The target is a HicA family toxin from a bacterial type II toxin-antitoxin system, and the binder is a small three-helix protein.

Target sequence: MGRLAGYSYREIIKKLRKPGFEFDRSAKGSHEIWWNPKTRKRTTVPNHPGDIPEGTLKEILNQAGIKEFVRLFRKHCIAGLSQT

Starting binder sequence: SPAAEREFTRMIKRLANRMLDIIEPIVEPKFLGEPPEKKDAEEFLKLYNEAKNIVAFGVKTGVFSKAKAQKIANILDEMYKMAQ

Backbone model:
Amino acid sequence: MGRLAGYSYREIIKKLRKPGFEFDRSAKGSHEIWWNPKTRKRTTVPNHPGDIPEGTLKEILNQAGIKEFVRLFRKHCIAGLSQT
Amino acid sequence: SPAAEREFTRMIKRLANRMLDIIEPIVEPKFLGEPPEKKDAEEFLKLYNEAKNIVAFGVKTGVFSKAKAQKIANILDEMYKMAQ
């Protein structure tokens, strides 16, 4: 059980809303497309009872651009420290 | 001196990379509301304080201009906020 286990659909969408994701549309099965108009990133969220599996949480975050944000944040910090 | 400025900057960048190594794996869990582990937060704070001390010493000794020191401090504070 990883540190991301135990999140419900409600908890996931609450956290996605903070950086600006909005419900876009329903997709195949119980899945929903959520979209951030500022970043133009999309992520797919299952809307079903029970906790979302850790692998699915990681995919949601990856599609939401969280891993890309981390890479960009490192680049930003190091570049700023390197300016002469 | 320019050589001293480069050396202090190199020391700060080394600490910043270690701080970023701590930040990188915690961004996804923190995005979902999981706090960082205590040992990671303590190690981060130690590195942050070391870097801030080098900035302060650079100002005291005239190695950093006031503008350079403020830019570095702002970046270190961005990392601090990310780690919280």
């Amino acid at each position: 059980m990883g540190r991301l286990a135990g999140y419900s659909y409600r908890e996931i969408i609450k956290k996605l809303r903070k950086p600006g994701f909005e419900f876009d549309r329903s997709a195949k099965g119980s899945h929903e497309i959520w979209w951030n108009p500022k970043t133009r990133k999309r992520t797919t969220v299952p809307n079903h009872p029970g906790d979302i599996p850790e692998g699915t949480l990681k995919e949601i975050l990856n599609q939401a651009g969280i891993k890309e944000f981390v890479r960009l944040f490192r680049k930003h910090c190091i570049a700023g420290l390197s300016q002469t | 001196s320019p050589a001293a400025e480069r050396e202090f900057t190199r020391m700060i960048k080394r600490l910043a990379n270690r701080m970023l190594d701590i930040i990188e794996p915690i961004v996804e869990p923190k995005f979902l509301g999981e706090p960082p582990e205590k040992k990671d937060a303590e190690e981060f704070l130690k590195l942050y304080n070391e870097a801030k001390n080098i900035v302060a010493f650079g100002v005291k000794t005239g190695v950093f201009s006031k503008a350079k020191a403020q830019k570095i401090a702002n970046i270190l504070d961005e990392m601090y906020k990310m780690a919280q």

The binding labels used here rest on how well the interfaces of predicted structures scored, so structures and outcomes alike are computed, not measured.

The first design carried three mutations on the binder's first helix: K13I, L20G and E24F. It is expected to bind about as well as the starting design, which therefore stayed the best design so far. Lys13 had lain against the target's Leu81 and hydrogen-bonded to Ser82; Ile13 kept contact with both residues but lost the hydrogen bond. Leu20 had covered the target's Phe73, Arg74, Cys77 and Ile78, and Gly20 kept only a backbone hydrogen bond to Arg74. Glu24 gave up a salt bridge with Arg74, while Phe24 touched Lys67 and Val70. The binder also moved on the target, so the separate effects cannot be told apart.

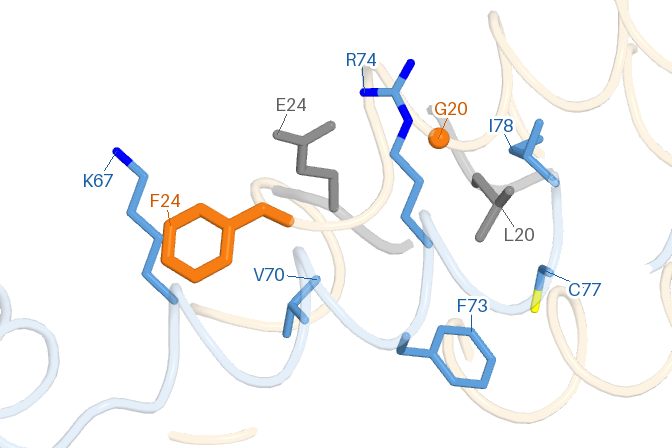
L20G and E24F in close-up, with the old side chains gray, the new ones orange, and the target's Lys67, Val70, Phe73, Arg74, Cys77 and Ile78 blue. Only one of the repeated predictions is pictured each time, with dashes for its possible hydrogen bonds; only those that persist from model to model count as bonds in the text.

The second design again started from the original binder, combining K13I with K71Y on the third helix. This one is expected to be a stronger binder, and it became the best design so far. Ile13 now rested on the target's Ile78 and Leu81, in place of Lys13's contact with Leu81 and hydrogen bond to Ser82. At position 71, lysine had made only marginal contact with Gly80 and Gln83, whereas Tyr71 lay against Leu81. Both changes put more nonpolar surface beside a greasy part of the target, which probably helped, though the pair was not separated.

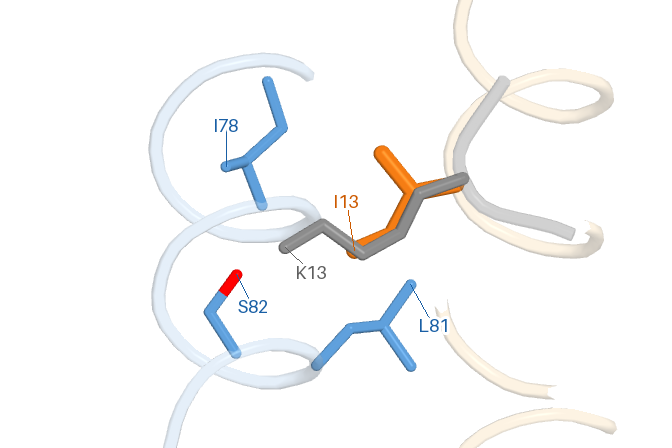
K13I in close-up, with the target's Ile78, Leu81 and Ser82.

Next came F31W at the end of the first helix, G33D in the loop after it, and I75Y on the third helix. The prediction is for a far weaker binder, so the mutations were dropped. Phe31 had been surrounded by the target's Lys15, Leu16, Pro19, Leu61 and Ile66, and Ile75 had touched Phe73, Cys77 and Leu81. Gly33 had been only at the edge of the interface, near Lys15. With all three changed, the model no longer placed the binder with confidence, so no new contacts can be read. The larger side chains at 31 and 75 may have fitted poorly.

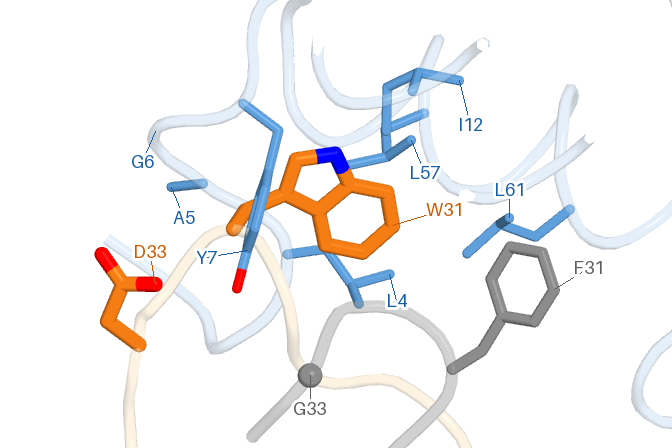
F31W and G33D, with the variant laid onto the earlier design's pose, beside the target's Leu4, Ala5, Gly6, Tyr7, Ile12, Leu57 and Leu61.

Another trio followed: I13W, F31E and I75F. It too is expected to be a far weaker binder, and the best design so far was unchanged. Ile13 had rested on the target's Ile78 and Leu81, Phe31 on its largely nonpolar pocket, and Ile75 on Phe73, Cys77 and Leu81. Again the binder had no trustworthy placement. A charged glutamate in place of Phe31 is a plausible contributor, since it would put charge among nonpolar residues, but the other two mutations share the result.

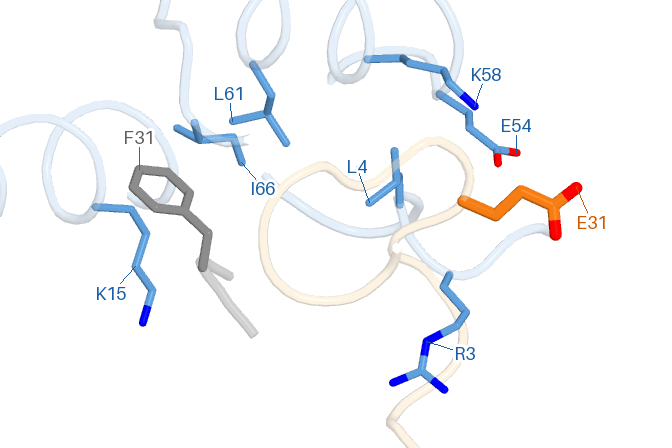
F31E, with the variant laid onto the earlier design's pose, beside the target's Arg3, Leu4, Lys15, Glu54, Lys58, Leu61 and Ile66.

E50K, on the second helix, was then paired with Y71K. Together they gave a design expected to be a weaker binder, and neither was kept. Position 50 had no lasting contact with the target before or after. Tyr71 had lain on the target's Leu81, and Lys71 lost that contact. The loss of an aromatic surface beside a leucine is the likelier reason for the decline, although E50K came along with it.

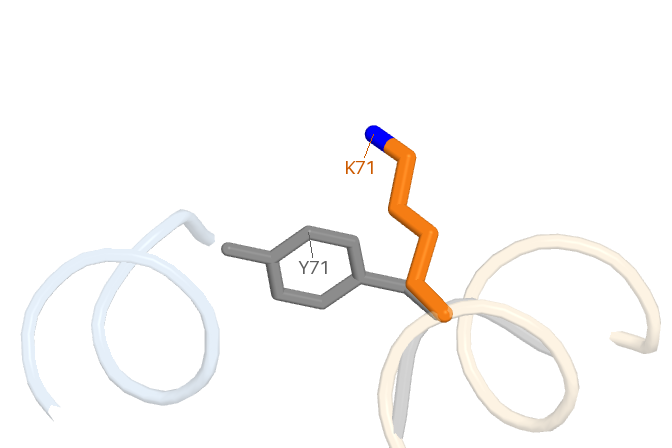
Y71K, with the old binder laid onto the new pose and no target residue close enough to be drawn.

Three first-helix mutations came next: L20E, V27H and E28Q. The result is expected to be a far weaker binder, so the best design so far stood. Leu20 had covered the target's Phe73 and Arg74, Val27 had touched Ile66 and Lys67, and Glu28 had reached Leu4, Leu61, Ile66 and Lys67. The changed binder could not be placed reliably. Trading nonpolar leucine and valine for more polar side chains probably cost contact, but the trio does not show which change mattered most.

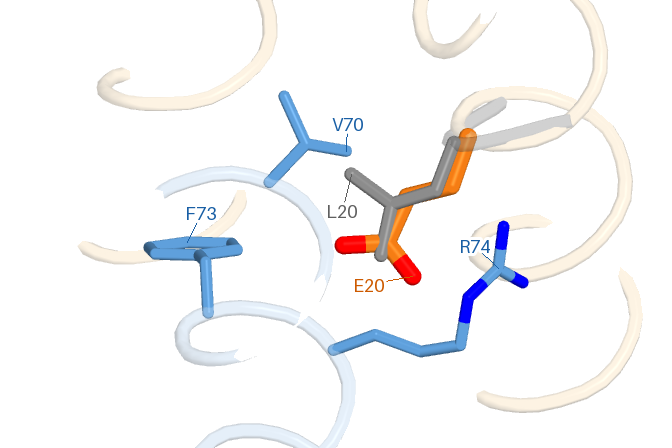
L20E, with the variant laid onto the earlier design's pose, beside the target's Val70, Phe73 and Arg74.

V27I, on the first helix, was joined by K68I on the third. Here a weaker binder is expected, and the mutations were not carried forward. Ile27 still touched the target's Ile66 and exchanged Lys67 for Val70, so that position stayed occupied. Lys68 had hydrogen-bonded to Thr84 and lain against it; Ile68 only grazed it. Isoleucine cannot form that side-chain hydrogen bond, which may explain part of the loss.

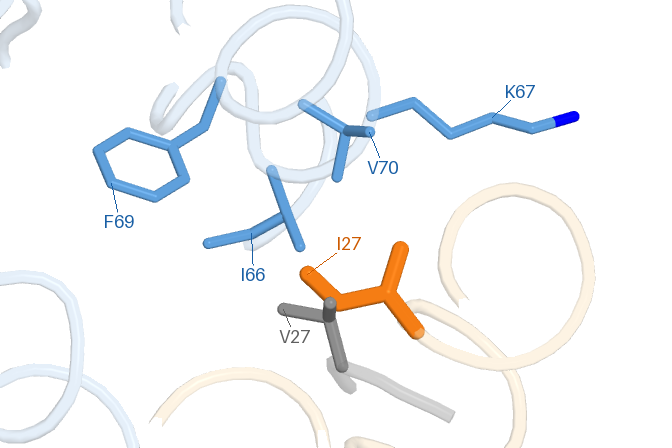
V27I in close-up, with the target's Ile66, Lys67, Phe69 and Val70.

The next design combined E7R and E28I on the first helix with E37D in the following loop. It is expected to be a stronger binder and became the best design so far. Residue 7 touched nothing on the target in either form, and residue 37 lost only a marginal approach to Arg3. Glu28 had touched the target's Leu4, Leu61, Ile66 and Lys67; Ile28 touched Lys58 and Ile66 instead. Elsewhere, Leu20 gained a backbone hydrogen bond to Arg74, while Glu24 lost its salt bridge with that residue. These mixed changes do not clearly explain the gain.

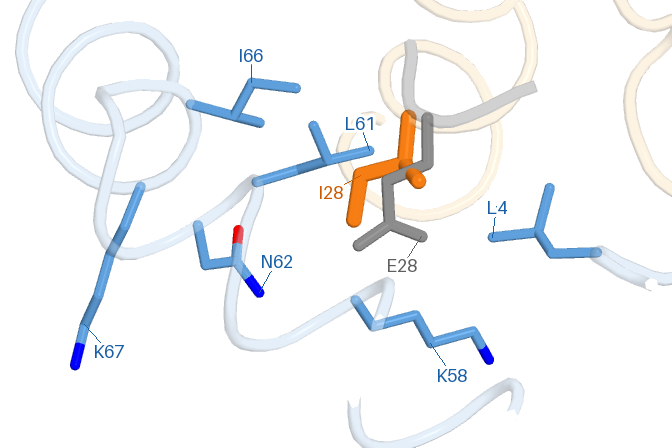
E28I in close-up, with the target's Leu4, Lys58, Leu61, Asn62, Ile66 and Lys67.

L32M, at the end of the first helix, was paired with D37N in the loop. The design is expected to bind about as well as its parent, which was retained. Met32 kept all of Leu32's side-chain contacts, with the target's Leu4, Tyr7, Lys15, Leu57 and Leu61. The backbone hydrogen bond to Lys15 remained, but the one to Tyr7 was lost. Residue 37 stayed clear of the target. One flexible nonpolar side chain had replaced another, which fits the small effect.

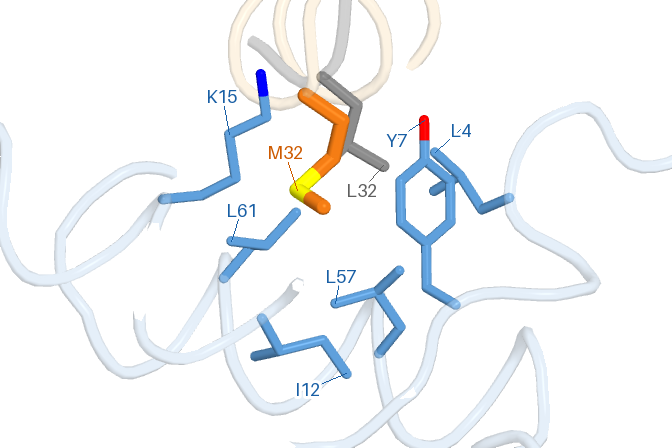
L32M in close-up, with the target's Leu4, Tyr7, Ile12, Lys15, Leu57 and Leu61.

After this came L20D on the first helix, P35T in the loop and I72W on the third helix. The prediction is for a far weaker binder, and none of the three was kept. Leu20 had lain on the target's Phe73, Arg74 and Ile78, and Ile72 on Leu81, while Pro35 had no contact with the target. No reliable placement emerged for the changed binder. Aspartate's charge suits the nonpolar residues near position 20 poorly, a likely but unisolated part of the problem.

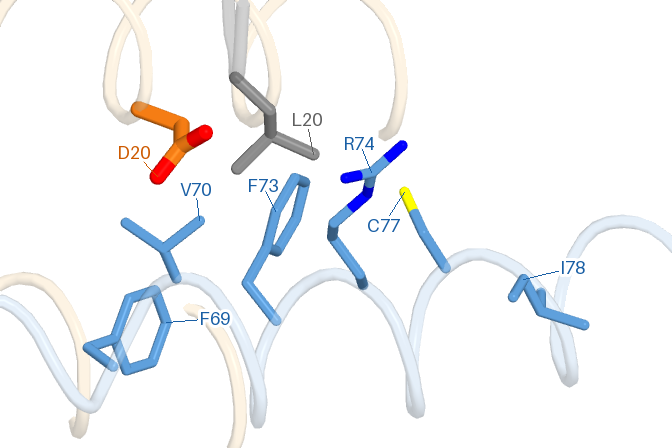
L20D, with the variant laid onto the earlier design's pose, beside the target's Val70, Phe69, Phe73, Arg74, Cys77 and Ile78.

I13F, L20F and I28M were then made together, all on the first helix. This design is expected to bind about as well as the best design so far, which did not change. Phe13 extended its contacts from the target's Leu81 to Ile78 and Ser82. Phe20 kept Phe73 and Arg74 but exchanged Ile78 for Cys77, losing its backbone hydrogen bond to Arg74. Met28 added Leu4, Leu61 and Asn62 to the existing Lys58 and Ile66. Other first-helix contacts disappeared, perhaps offsetting these gains.

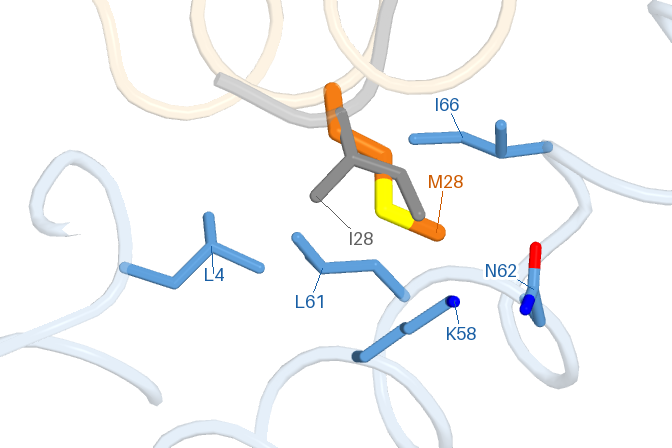
I28M in close-up, with the target's Leu4, Lys58, Leu61, Asn62 and Ile66.

The following design held F31K on the first helix, E34Q in the loop and E78D on the third helix. It is expected to be a weaker binder, so its parent remained in place. Phe31 had touched the target's Lys15, Leu61 and Ile66, and Lys31 held none of them. Gln34 lost a hydrogen bond to Tyr7, and the shorter Asp78 lost one to His76. The binder also moved. A positive lysine near Lys15 is a poor replacement for a nonpolar ring, which probably contributed.

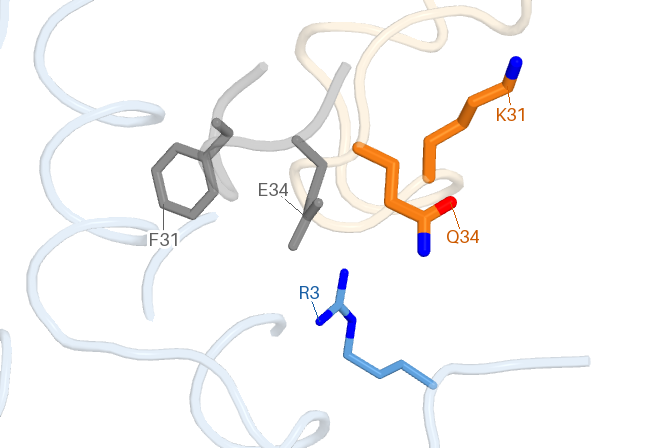
F31K and E34Q, with the old binder laid onto the new pose, beside the target's Arg3.

Two prolines were replaced next, by P25K on the first helix and P36K in the loop. The design is expected to be a stronger binder and became the best design so far. Neither position touched the target before or after. Elsewhere Ile13 gained Ser82, Leu20 gained Cys77 and Glu24 gained Val70, while Leu20's backbone hydrogen bond to Arg74 was lost. Direct contacts by the new lysines therefore cannot explain the improvement.

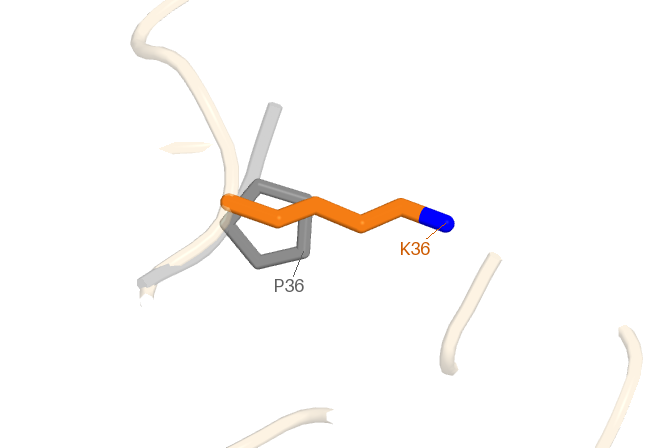
P36K, with the old binder laid onto the new pose and no target residue close enough to be drawn.

E24D, F31L and L32Y changed three positions along the first helix. Their combination is expected to be a far weaker binder and was not kept. Asp24 preserved both the contact with the target's Val70 and the salt bridge with Arg74. Leu31 held Lys15 and Ile66 but lost Leu61. Tyr32 had only marginal contacts with Tyr7, Glu54, Lys58 and Asn62, and lost Leu32's backbone hydrogen bond to Lys15. Tyrosine's bulk may have disturbed this end of the helix, though F31L could also have contributed.

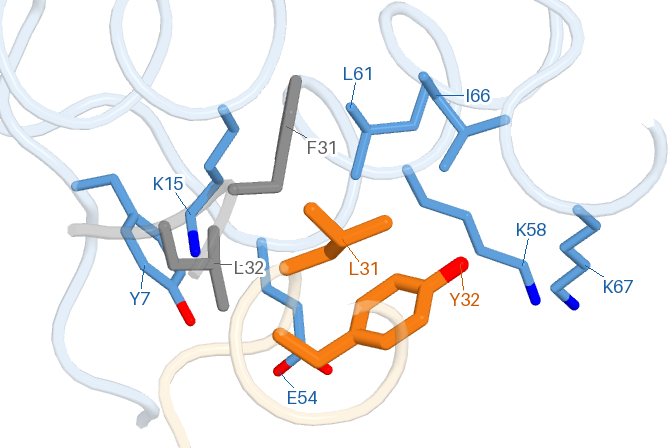
L32Y and F31L, with the old binder laid onto the new pose, beside the target's Tyr7, Lys15, Glu54, Lys58, Leu61, Ile66 and Lys67.

Another first-helix trio was I23L, I28E and P29M. It is expected to be a stronger binder, and it became the best design so far. Leu23 made fuller contact with the target's Phe73 than Ile23 had. Glu28 kept Ile28's contacts with Lys58, Leu61 and Ile66 while adding salt bridges to Arg3 and Lys58. Met29 lay against Arg3, where Pro29 had only skirted Leu4. Negative glutamate beside two positive target residues offers a sensible partial explanation, but the three mutations arrived together.

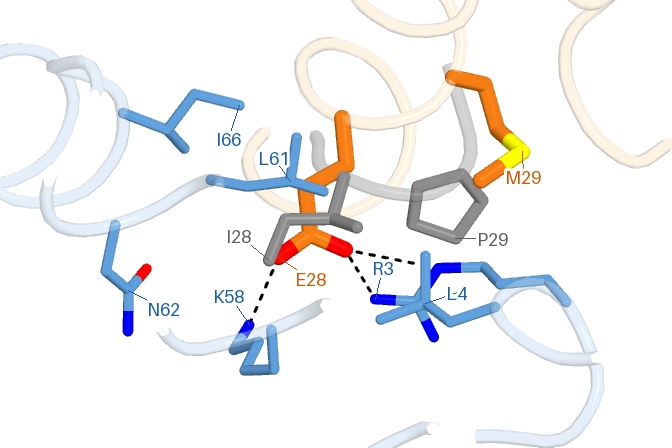
I28E and P29M in close-up, with the target's Arg3, Leu4, Lys58, Leu61, Asn62 and Ile66.

E28W on the first helix was combined with I72K and M82L on the third. A far weaker binder is expected, and the best design so far was left as it was. Trp28 touched the target's Leu4, Lys58, Leu61, Asn62 and Ile66, but lost both of Glu28's salt bridges. Lys72 kept contact with Leu81 and added side-chain hydrogen bonds to the backbones of Leu81 and Gln83. Leu82 retained Met82's contacts with Phe69 and Phe73. Losing charge pairing at position 28 may have hurt, but the contacts alone do not account for so large a drop.

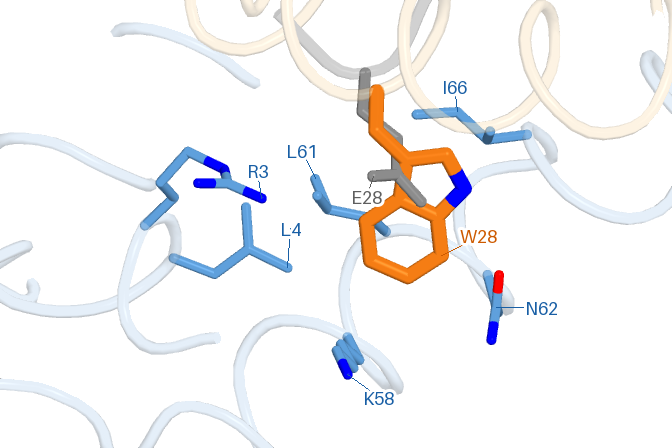
E28W in close-up, with the target's Arg3, Leu4, Lys58, Leu61, Asn62 and Ile66.

I13L, E24F and M29I formed the next set on the first helix. This design is expected to be a far weaker binder, so all three were left behind. Leu13 still touched the target's Ile78 and Leu81 but lost Ser82. Phe24 kept Val70 without Glu24's salt bridge to Lys58, and Ile29 lost Met29's contact with Arg3. Removing the negative charge at position 24 is a reasonable contributor, not an isolated cause.

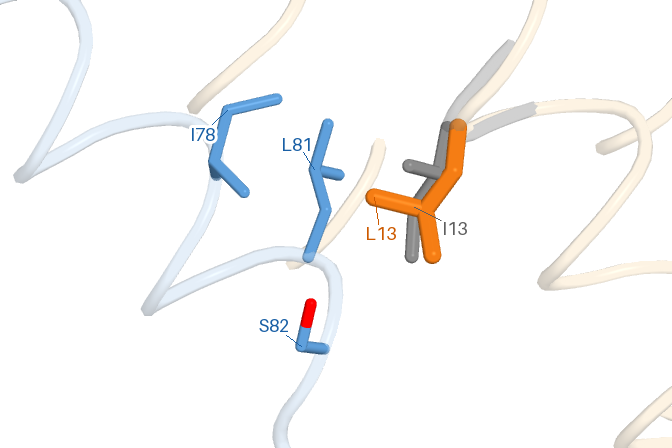
I13L, with the old binder laid onto the new pose, beside the target's Ile78, Leu81 and Ser82.

V27F and E28I were then placed side by side on the first helix. Together they are expected to make a far weaker binder, and neither was retained. Phe27 exchanged the target's Ile66 for Val70 while keeping Phe69. Ile28 touched Leu4, Lys58 and Ile66, but lost Leu61 and the salt bridges with Arg3 and Lys58. Glu24's salt bridge with Lys58 also vanished. Fewer charge pairs may explain some of the decline, with the bulk of Phe27 another possible factor.

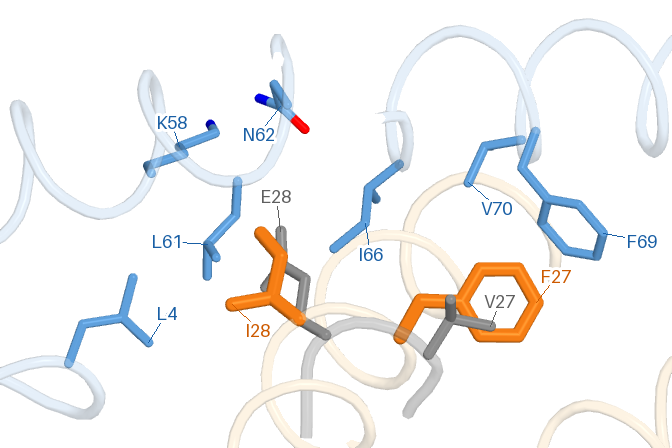
E28I and V27F in close-up, with the target's Leu4, Lys58, Leu61, Asn62, Ile66, Phe69 and Val70.

The last design combined K36P and D37E in the loop with E78M on the third helix. It is expected to be a stronger binder and replaced its parent as the best design so far. Pro36 stayed away from the target, while Glu37 gained contact with Arg3. Glu78 had hydrogen-bonded to the target's His76; Met78 gave that up and lay against both Phe73 and His76. Methionine's nonpolar side chain suits Phe73, a likely contribution, though the loop mutations were not tested apart from it.

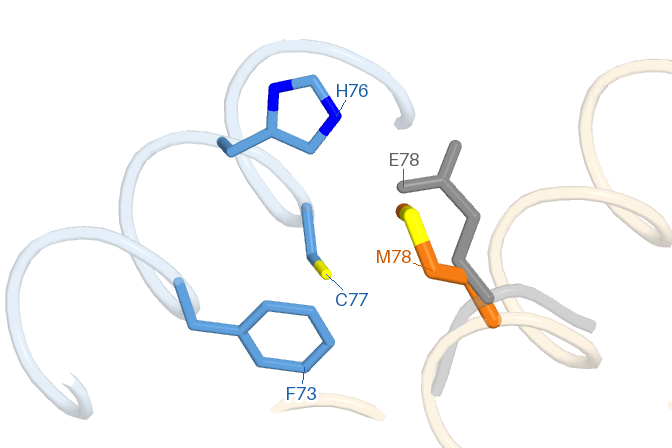
E78M in close-up, with the target's Phe73, His76 and Cys77.

This last design was the best overall, and it is expected to be a far stronger binder than the starting design.

Final binder sequence: SPAAERRFTRMIIRLANRMLDILEKIVEMKFLGEPPEKKDAEEFLKLYNEAKNIVAFGVKTGVFSKAKAQYIANILDMMYKMAQ

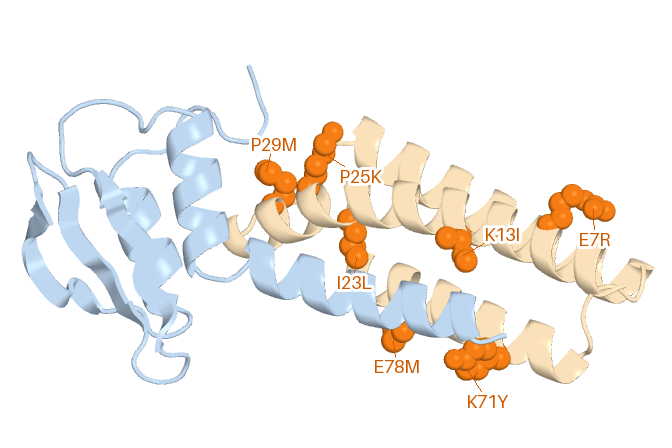
The whole final complex, with the target pale blue, the binder pale orange, and the side chains that differ from the start shown as orange spheres.

What the predictions favor is a nonpolar face bordered by well-placed charges. On the binder's first helix, Leu20 covers the target's Phe73, Arg74 and Ile78, and Phe31 fills the area around Leu16, Pro19, Leu61 and Ile66. Leucine and phenylalanine were about equal at position 20 in a mixed set, while sets with an acid there fared far worse. Every set that replaced Phe31 lost ground. Leu32 tolerated methionine, but not tyrosine in the combination tried. Val27 is best left alone on this evidence, since none of its replacements came with a gain.

Near the target's Ile78 and Leu81, the predictions favor Ile13 and Tyr71, with Ile72 and Ile75 alongside. Phenylalanine at 13 was neutral in its set; tryptophan and leucine appeared only in sets that fell sharply. Met78, Met79 and Met82 supply flexible nonpolar contact around Phe69 and Phe73.

Negative charge belongs where the target is positive: Asp21 pairs with Arg74, Glu24 with Lys58, and Glu28 with Arg3 and Lys58. Position 28 depends on its surroundings, because isoleucine came with a gain in one design and glutamate with a gain in a later one. The main things to avoid are charge at 20 or 31, and bulky replacements where the existing side chain already fits. Because most mutations came in groups, these are preferences to test singly, not settled rules.